# Fitting a minibinder to an Acinetobacter LprI domain protein

How can a small protein cover a greasy surface while satisfying the charges around it? This is the problem posed by the target, a lysozyme inhibitor LprI N-terminal domain-containing protein from Acinetobacter. Its largely helical site mixes leucines and aromatic rings with lysines, arginines and glutamate, whose charges are costly to remove from water.

Target sequence: MKRVILLCLVLLSSCYVSAESYIQSKKLVRNSLVTCLKDPENSKFSAAYNSCLLDASNDFLEKANIEFKQQYNNGNANTRDLLTKDRNIYTRAIKFCEIYQNLSYEGFTKEALCKLQIAKEYLSLLKNGNSALPNNWKIEDRVDKLFIGY

Starting 92-residue binder: MKTREEIFDLLVKLLALALDEEPGEPISEEAKEIGREIARSVFDREGLPEERYEEFMEEFDEIAENPERTAFDLLFPLVPLFHILFFGDDRR

Predicted structure:
């Protein structure tokens, strides 16, 4: 009876910790971003608050890298292949955000928002198993316009 | 009329809402209202023509009312408004 109760508590704690861990990760990055943006030096210049956005993106990617390594090390060959495929897809998508640099003066802010959104979605995929690759995001429309001469 | 700092605080709130969104969630009414308030406030503060405000809001509402869009999608049309707010005459 005690061992069954202890096992149930451990299982419940593991599920609860996993869900809070993703929600907690989002909250930590959001709070750090809010703090960065509220610093008067960062709110004066677009380059400075773009740095805040990029830092938040990197925070998500650092958390994603930790989660990737944990799942990769504990997974079988099929799991490792899927993890690697997903990481390659998201790495390419983040790289494509750099295409915004070519569009306009506002491009640097759009690039930073693009990277932040994709990094958040990647962490959600790894920790929650629930993410849309940003295929419903307008990045493809922007890339299409650039490549076809808009 | 809102100050630049007050409008920027609205942007920070909208970013926080966008980060708090779960995959597949529609854009919250709070996020839409903040986006509209930002647009109205920038147009009022910078003295931009009402006709251009109406054009902007048509584009904004197309995003805001699309169930496949996210709060991050709302931020994209707002980017030029923040450049106007912080760099207006220097860019024009």
């Amino acid at each position: 009876m005690k061992r069954v109760i202890l096992l149930c508590l451990v299982l419940l704690s593991s599920c609860y910790v996993s869900a809070e861990s993703y929600i907690q990760s989002k909250k930590l990055v959001r709070n750090s971003l809010v703090t960065c943006l509220k610093d008067p030096e960062n709110s004066k210049f677009s380059a400075a608050y773009n740095s805040c956005l990029l830092d938040a993106s990197n925070d998500f990617l650092e958390k994603a890298n930790i989660e990737f390594k944990q799942q990769y090390n504990n997974g079988n060959a099929n799991t490792r292949d899927l993890l690697t495929k997903d990481r390659n897809i998201y790495t390419r998508a983040i790289k494509f955000c750099e295409i915004y640099q070519n569009l306009s003066y506002e491009g640097f802010t759009k690039e930073a928002l693009c990277k932040l959104q994709i990094a958040k979605e990647y962490l959600s995929l790894l920790k929650n198993g629930n993410s849309a690759l940003p295929n419903n995001w307008k990045i493809e429309d922007r890339v299409d316009k650039l490549f076809i001469g808009y | 009329m809102k100050t630049r700092e007050e409008i920027f605080d609205l942007l920070v709130k909208l970013l926080a809402l966008a980060l708090d969104e779960e995959p597949g969630e529609p854009i919250s009414e709070e996020a839409k209202e903040i986006g509209r308030e930002i647009a109205r406030s920038v147009f009022d503060r910078e003295g931009l023509p009402e006709e251009r405000y109406e054009e902007f809001m048509e584009e904004f509402d197309e995003i805001a009312e699309n169930p496949e869009r996210t709060a991050f999608d709302l931020l994209f049309p707002l980017v030029p408004l923040f450049h106007i707010l912080f760099f207006g005459d220097d860019r024009r």

All structures and outcomes here are computed, and none comes from a measurement. Each candidate makes mutations in the parent sequence, meaning the best binder design so far.

## Candidate 1: L19M, F72Y, F87M, R91M

What happens when the binder takes on three methionines and a tyrosine?

Prediction: The set is predicted to weaken binding, so the parent sequence stays. In helix 1, Met19 keeps the target's Arg30 and Phe60, trades Leu116 for Val29 and Leu33, and adds a backbone hydrogen bond to Lys120. In helix 4, Tyr72 preserves the old contacts, but Met87 loses the ring's hold on target Phe45 and Ser46, a plausible cost. Position 91 stays unengaged.

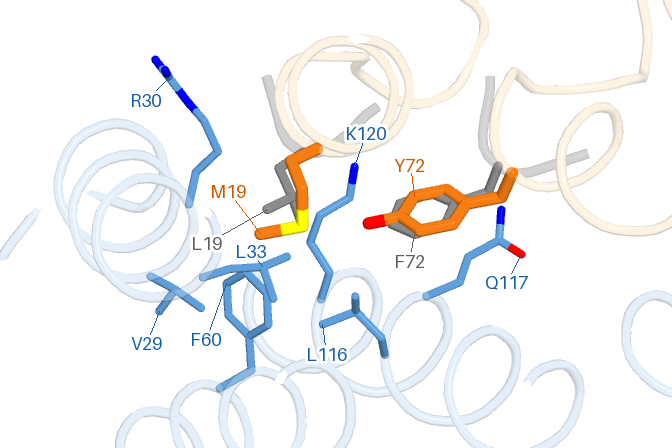
L19M and F72Y, with old side chains gray and new ones orange, are shown with target Arg30, Phe60, Leu116 and Gln117 in blue. Here and below, any dashes link polar atoms that lie close in one sampled model; the text follows the consensus of the predictions, so the two can differ.

## Candidate 2: A18F, F72L

Suppose helix 1 gains a ring while helix 4 gives one up?

Prediction: This is a predicted loss and is not kept. Phe18 reaches target Leu116 and Gln117, the surface that binder Phe72 covers in the parent sequence. Leu72 keeps target Gln117 but leaves Leu116 for Leu113 and Leu146. A ring supplied from helix 1 may be a poor substitute for the original.

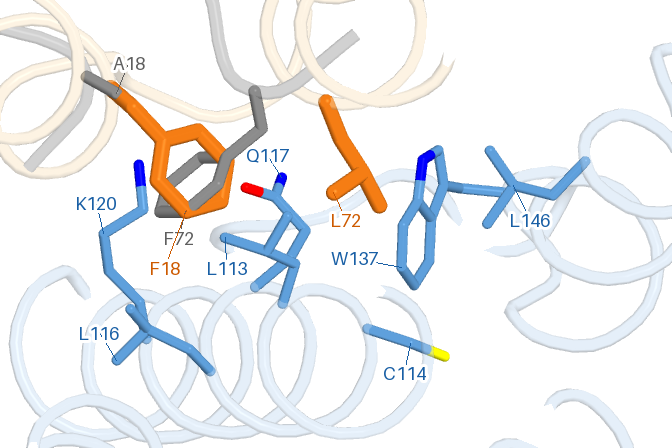
F72L and A18F appear with target Leu113, Leu116, Gln117 and Lys120.

## Candidate 3: F76W, R91S

How does a larger ring in helix 4 fare alongside a serine in the tail?

Prediction: Modelled binding is about unchanged, and the parent sequence stands. Trp76 still lies against target Tyr100 and Lys110 but gives up Leu113 and Cys114, while position 91 has no lasting partner either way. The extra aromatic surface seems to add nothing.

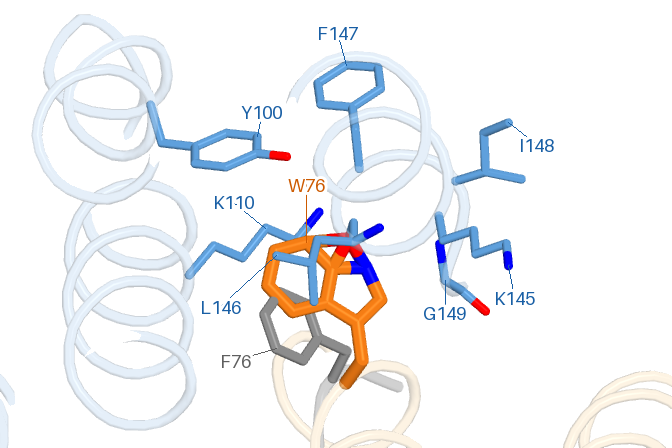
F76W is shown with target Tyr100, Lys110 and Leu146.

## Candidate 4: F8Y, D90E

What comes of adding a hydroxyl in helix 1 and lengthening an acid in the tail?

Prediction: The pair is predicted to strengthen binding, and both mutations carry forward. Tyr8 retains the ring's contacts with target Leu37 and Ser43 and adds a hydrogen bond to the Leu37 backbone. Since neither acid at position 90 engages the target steadily here, that bond is the likelier explanation, though it is not tested alone.

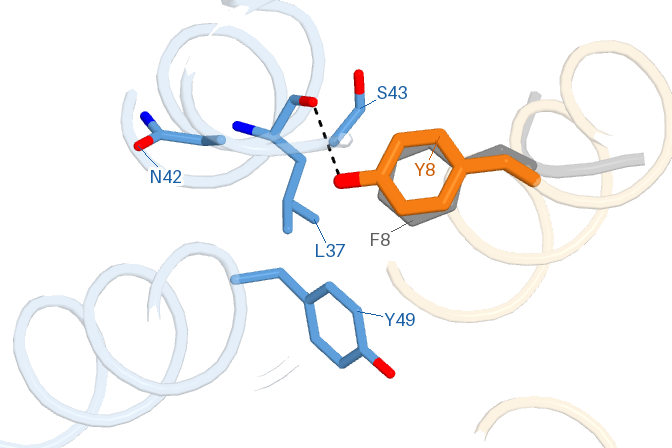
F8Y is drawn with target Leu37, Asn42, Ser43 and Tyr49.

## Candidate 5: L19F, F76M

What if position 19 becomes aromatic and position 76 flexible?

Prediction: A large predicted loss rules this pair out. Phe19 keeps the leucine's partners and adds target Val29, but neighboring binder residues Asp20 and Glu21 lose backbone hydrogen bonds to target Lys26 and Lys120, respectively. The ring may displace the end of helix 1. Met76 also loses target Tyr100 and Leu146, so either mutation could be responsible.

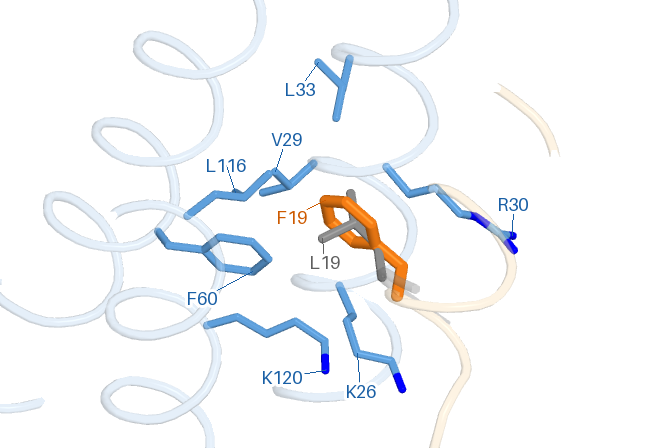
L19F appears with target Lys26, Val29, Arg30, Leu33 and Phe60.

## Candidate 6: L19V, F82I

How does the site respond to smaller, branched side chains on both helices?

Prediction: Binding is predicted to strengthen, making this the parent sequence. Val19 gives up target Leu33 and Leu116, keeps Arg30 and Phe60, and gains a backbone hydrogen bond to Lys120. Ile82 settles against target Tyr49, which Phe82 only grazes, and binder His83 gains a hydrogen bond to target Thr109. Less bulk at either position may let the helices seat better.

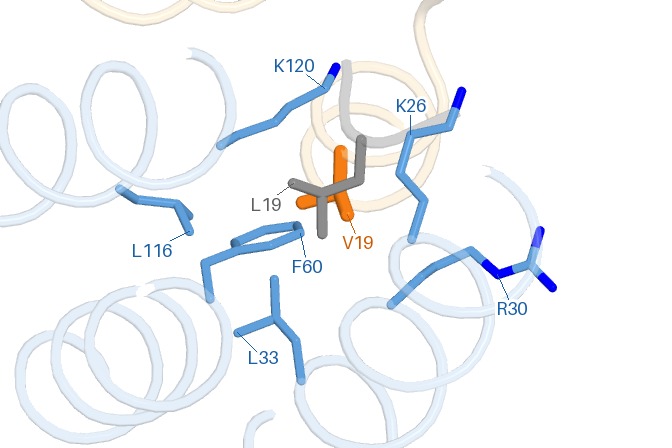
L19V is shown with target Arg30, Leu33, Phe60, Leu116 and Lys120.

## Candidate 7: D9E, R69K, F76I, V79A

What follows from trimming two helix 4 residues while making two charge-preserving swaps?

Prediction: The result is a predicted gain, and all four mutations join the parent sequence. Ile76 keeps target Lys110 and Leu113 but releases Tyr100, Cys114 and Leu146. Ala79 keeps target Lys110 and releases Glu106 and Thr109. Meanwhile, binder Leu11 and Leu15 reach target Tyr49, suggesting that a slimmer helix 4 lets helix 1 settle in. The swaps offer no clear explanation: Glu9 has no lasting partner, and Lys69 sits near the like charge of target Lys145.

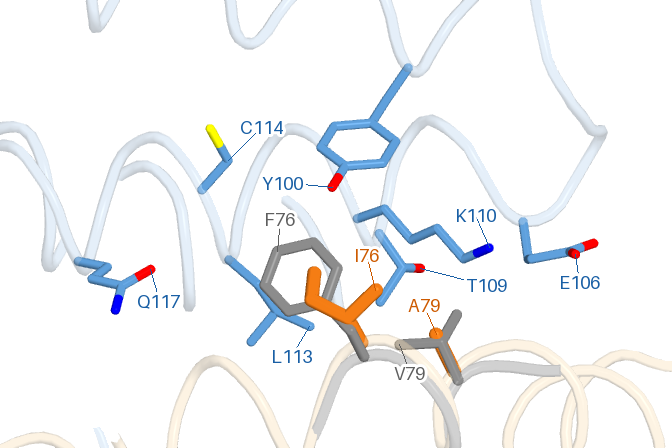
F76I and V79A are drawn with target Tyr100, Glu106, Lys110 and Leu113.

## Candidate 8: L11I, L75F, A79K, E90Q

What is the effect of a shifted branch, a new ring, an added positive charge and a neutralized acid?

Prediction: Together they are predicted to weaken binding greatly and are dropped. Ile11 and Phe75 keep their partners. Lys79 moves from target Lys110 to Thr109, perhaps through crowding or repulsion, and binder Ile76 loses target Lys110 and Leu113. In the parent sequence, Glu90 now hydrogen-bonds to target Ser46, whereas Gln90 merely brushes Phe45.

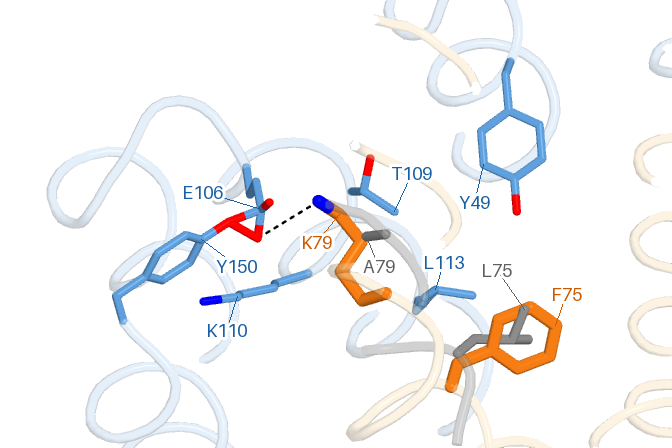
A79K and L75F appear with target Glu106, Thr109, Lys110 and Leu113.

## Candidate 9: L15F, E68F, F72K, L75Y

Suppose three positions gain rings while Phe72 becomes lysine?

Prediction: The predicted loss is large, and nothing is kept. The binder adopts a different placement, with Phe15 leaving target Tyr49 and Leu53 for Leu133. Lys72 loses target Leu116 and Gln117, while binder Phe68 and Tyr75 make only glancing contact. Extra bulk and a charge facing hydrophobic surface may both disfavor the original fit.

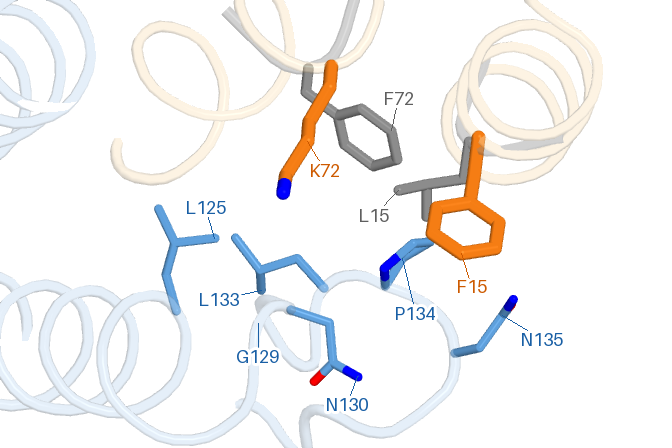
L15F and F72K are shown with target Leu125, Leu133 and Pro134, with the old binder laid onto the new pose.

## Candidate 10: V19N, E68Q, D73I, R91M

What if Val19 turns polar and three charged residues turn neutral?

Prediction: This candidate is predicted to weaken binding sharply and is set aside. It has no reliable placement, so only the old contacts offer clues. Asn19 would bring an amide to target Phe60, where valine supplies hydrocarbon, and Ile73 cannot reproduce the aspartate's salt bridge with target Arg142.

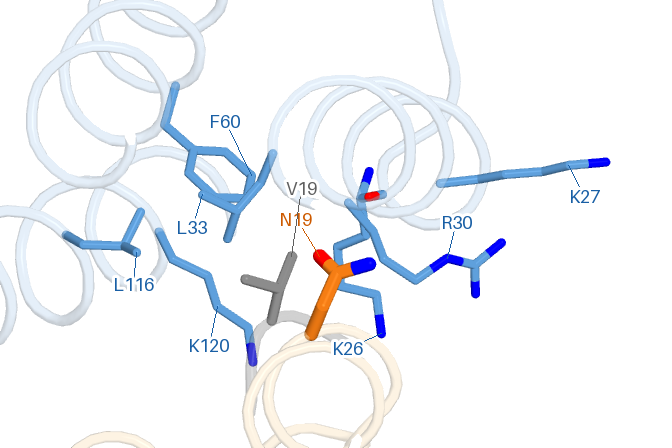
V19N, with the variant laid onto the earlier design's pose, appears with target Arg30, Phe60 and Lys120.

## Candidate 11: F72H, F87L

How do histidine and leucine compare with two phenylalanines of helix 4?

Prediction: They bring a large predicted loss, leaving the parent sequence in place. His72 still meets target Leu116 and Gln117, though with a smaller, more polar ring. Phe87 rests against target Lys44, Phe45, Ser46 and Tyr49, whereas Leu87 only skims Tyr105. Binder Glu90 also loses its bond to the target's Ser46 backbone, suggesting that this end loosens.

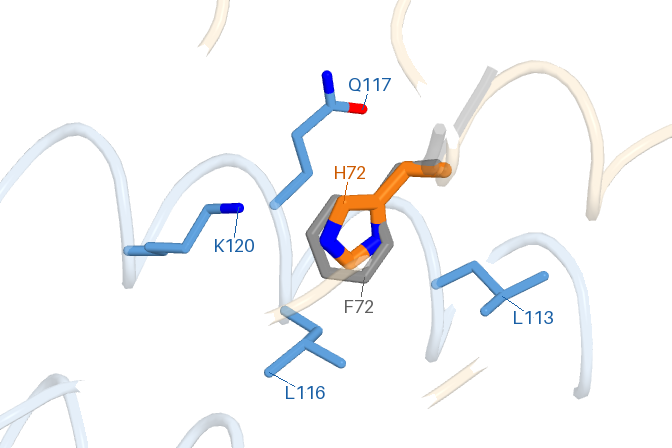
F72H is drawn with target Leu113, Leu116, Gln117 and Lys120.

## Candidate 12: D20Y, P23S

What happens with a tyrosine at the end of helix 1 and a serine in the following loop?

Prediction: Binding is predicted to weaken greatly, and neither mutation stays. Tyr20 keeps the backbone hydrogen bond to target Lys26 but forfeits the salt bridge with Arg30. Ser23 exchanges proline's contact with target Tyr22 for a hydrogen bond to Glu121. The binder shifts, and even its distant Phe87 loses contacts. The charge pair, the rigid proline or both may help position the whole binder.

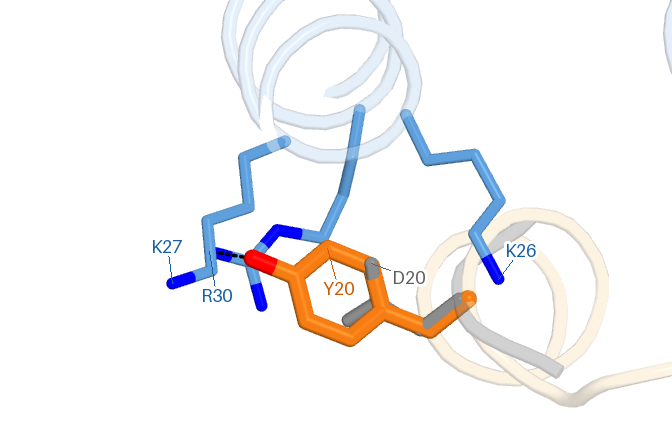
D20Y is shown with target Lys26, Lys27 and Arg30.

## Candidate 13: L15Y, A79R

How does the interface respond to a tyrosine in helix 1 and an arginine in helix 4?

Prediction: The pair gives a large predicted loss and is discarded. The modelled complex is too uncertain to assign new contacts. Judging from the parent sequence, Tyr15 may crowd target Tyr49 and Leu53, while Arg79 would put a long, positive side chain beside target Lys110.

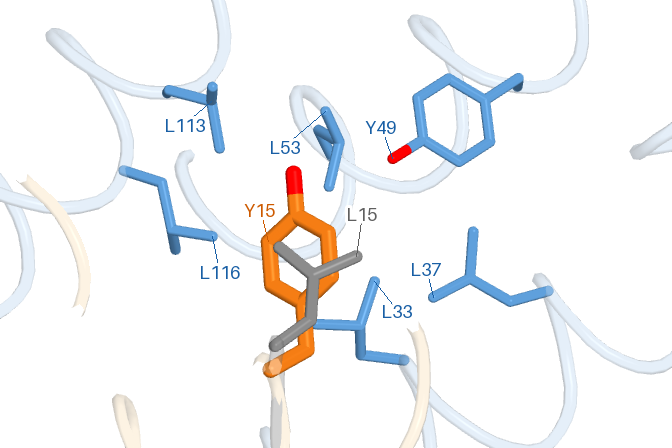
L15Y, with the variant laid onto the earlier design's pose, is drawn with target Leu37, Tyr49 and Leu53.

## Candidate 14: F87M, E90M

What do two methionines do near the binder's C terminus?

Prediction: They are predicted to weaken binding and are not carried forward. Neither holds steadily to the target, so the ring's packing around target Phe45 and Tyr49 disappears along with the acid's hydrogen bonds to Ser46. Methionine offers neither a flat face nor a strong hydrogen-bond acceptor, which may explain the result.

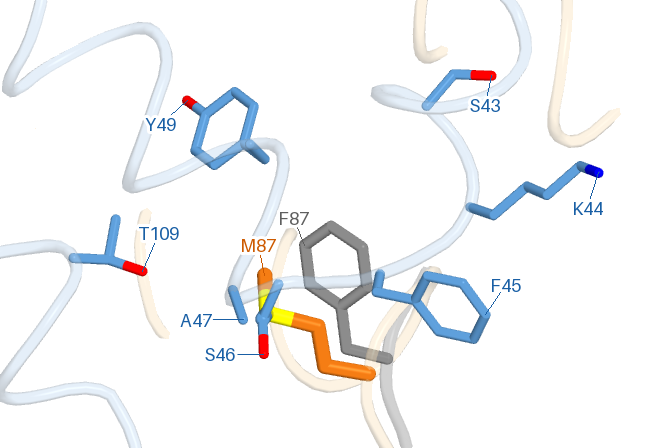
F87M appears with target Lys44, Phe45, Ser46 and Tyr49.

## Candidate 15: T70S, I76F

What if a loop threonine loses its methyl group and position 76 regains its ring?

Prediction: Computed binding stays about level, so the parent sequence is retained. Ser70 preserves the hydrogen bond to target Gln117. Phe76 keeps target Lys110 and trades Leu113 for Tyr100 and Cys114, apparently an even exchange.

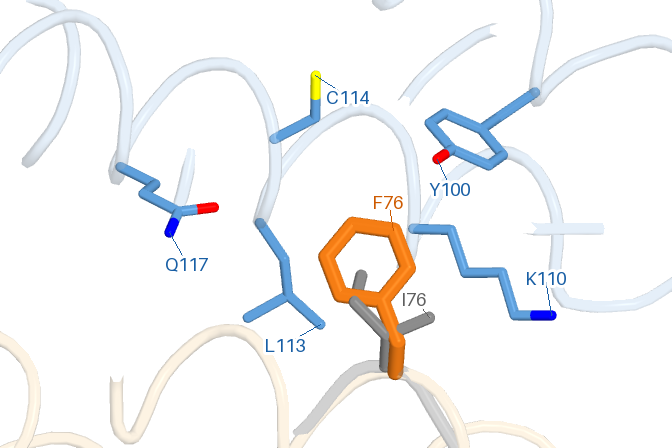
I76F is shown with target Tyr100, Lys110, Leu113 and Cys114.

## The design carrying F8Y, D9E, L19V, R69K, F76I, V79A, F82I and D90E

Candidate 7, which inherits the mutations of candidates 4 and 6, is the best overall. It shows a large predicted gain over the start, with a confidently modelled interface.

Final sequence: MKTREEIYELLVKLLALAVDEEPGEPISEEAKEIGREIARSVFDREGLPEERYEEFMEEFDEIAENPEKTAFDLLIPLAPLIHILFFGDERR

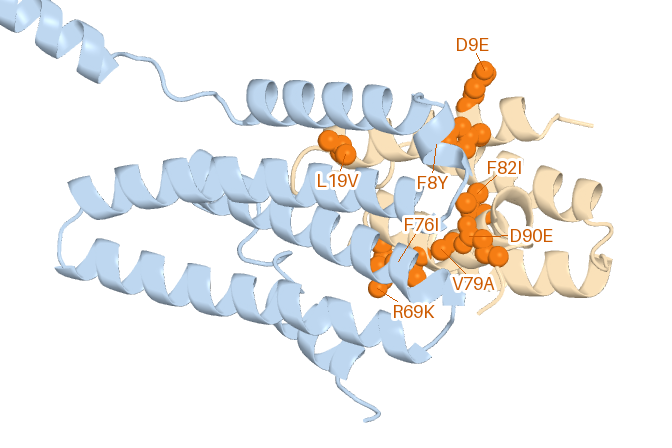
The whole final complex shows the target in pale blue and the binder in pale orange, with side chains that differ from the start as orange spheres.

## What this target wants from a binder

Because the mutations come in groups, preferences at single positions are inferences. Along binder helix 1, the predictions favor a tyrosine at position 8 that can bond to the target's Leu37 backbone, followed by modest aliphatic residues at 11, 12, 15 and 19. Binder Asp20 and Glu22 complement target Arg30 and Lys26, with Pro23 resting on target Tyr22.

In and around helix 4, they favor phenylalanines at 72 and 87, a hydroxyl at 70 for target Gln117, and acids at 73 and 90 for target Arg142 and Ser46. Position 79 appears to suit a small, neutral residue, while 76 accommodates isoleucine or an aromatic ring.

The predictions disfavor candidates with rings at 15 or 19, methionine or asparagine at 19, a positive charge at 79, or replacements for binder Asp20, Phe72 or Phe87. Overall, they favor compact hydrophobic side chains between a few well-placed rings, with polar partners around the edge.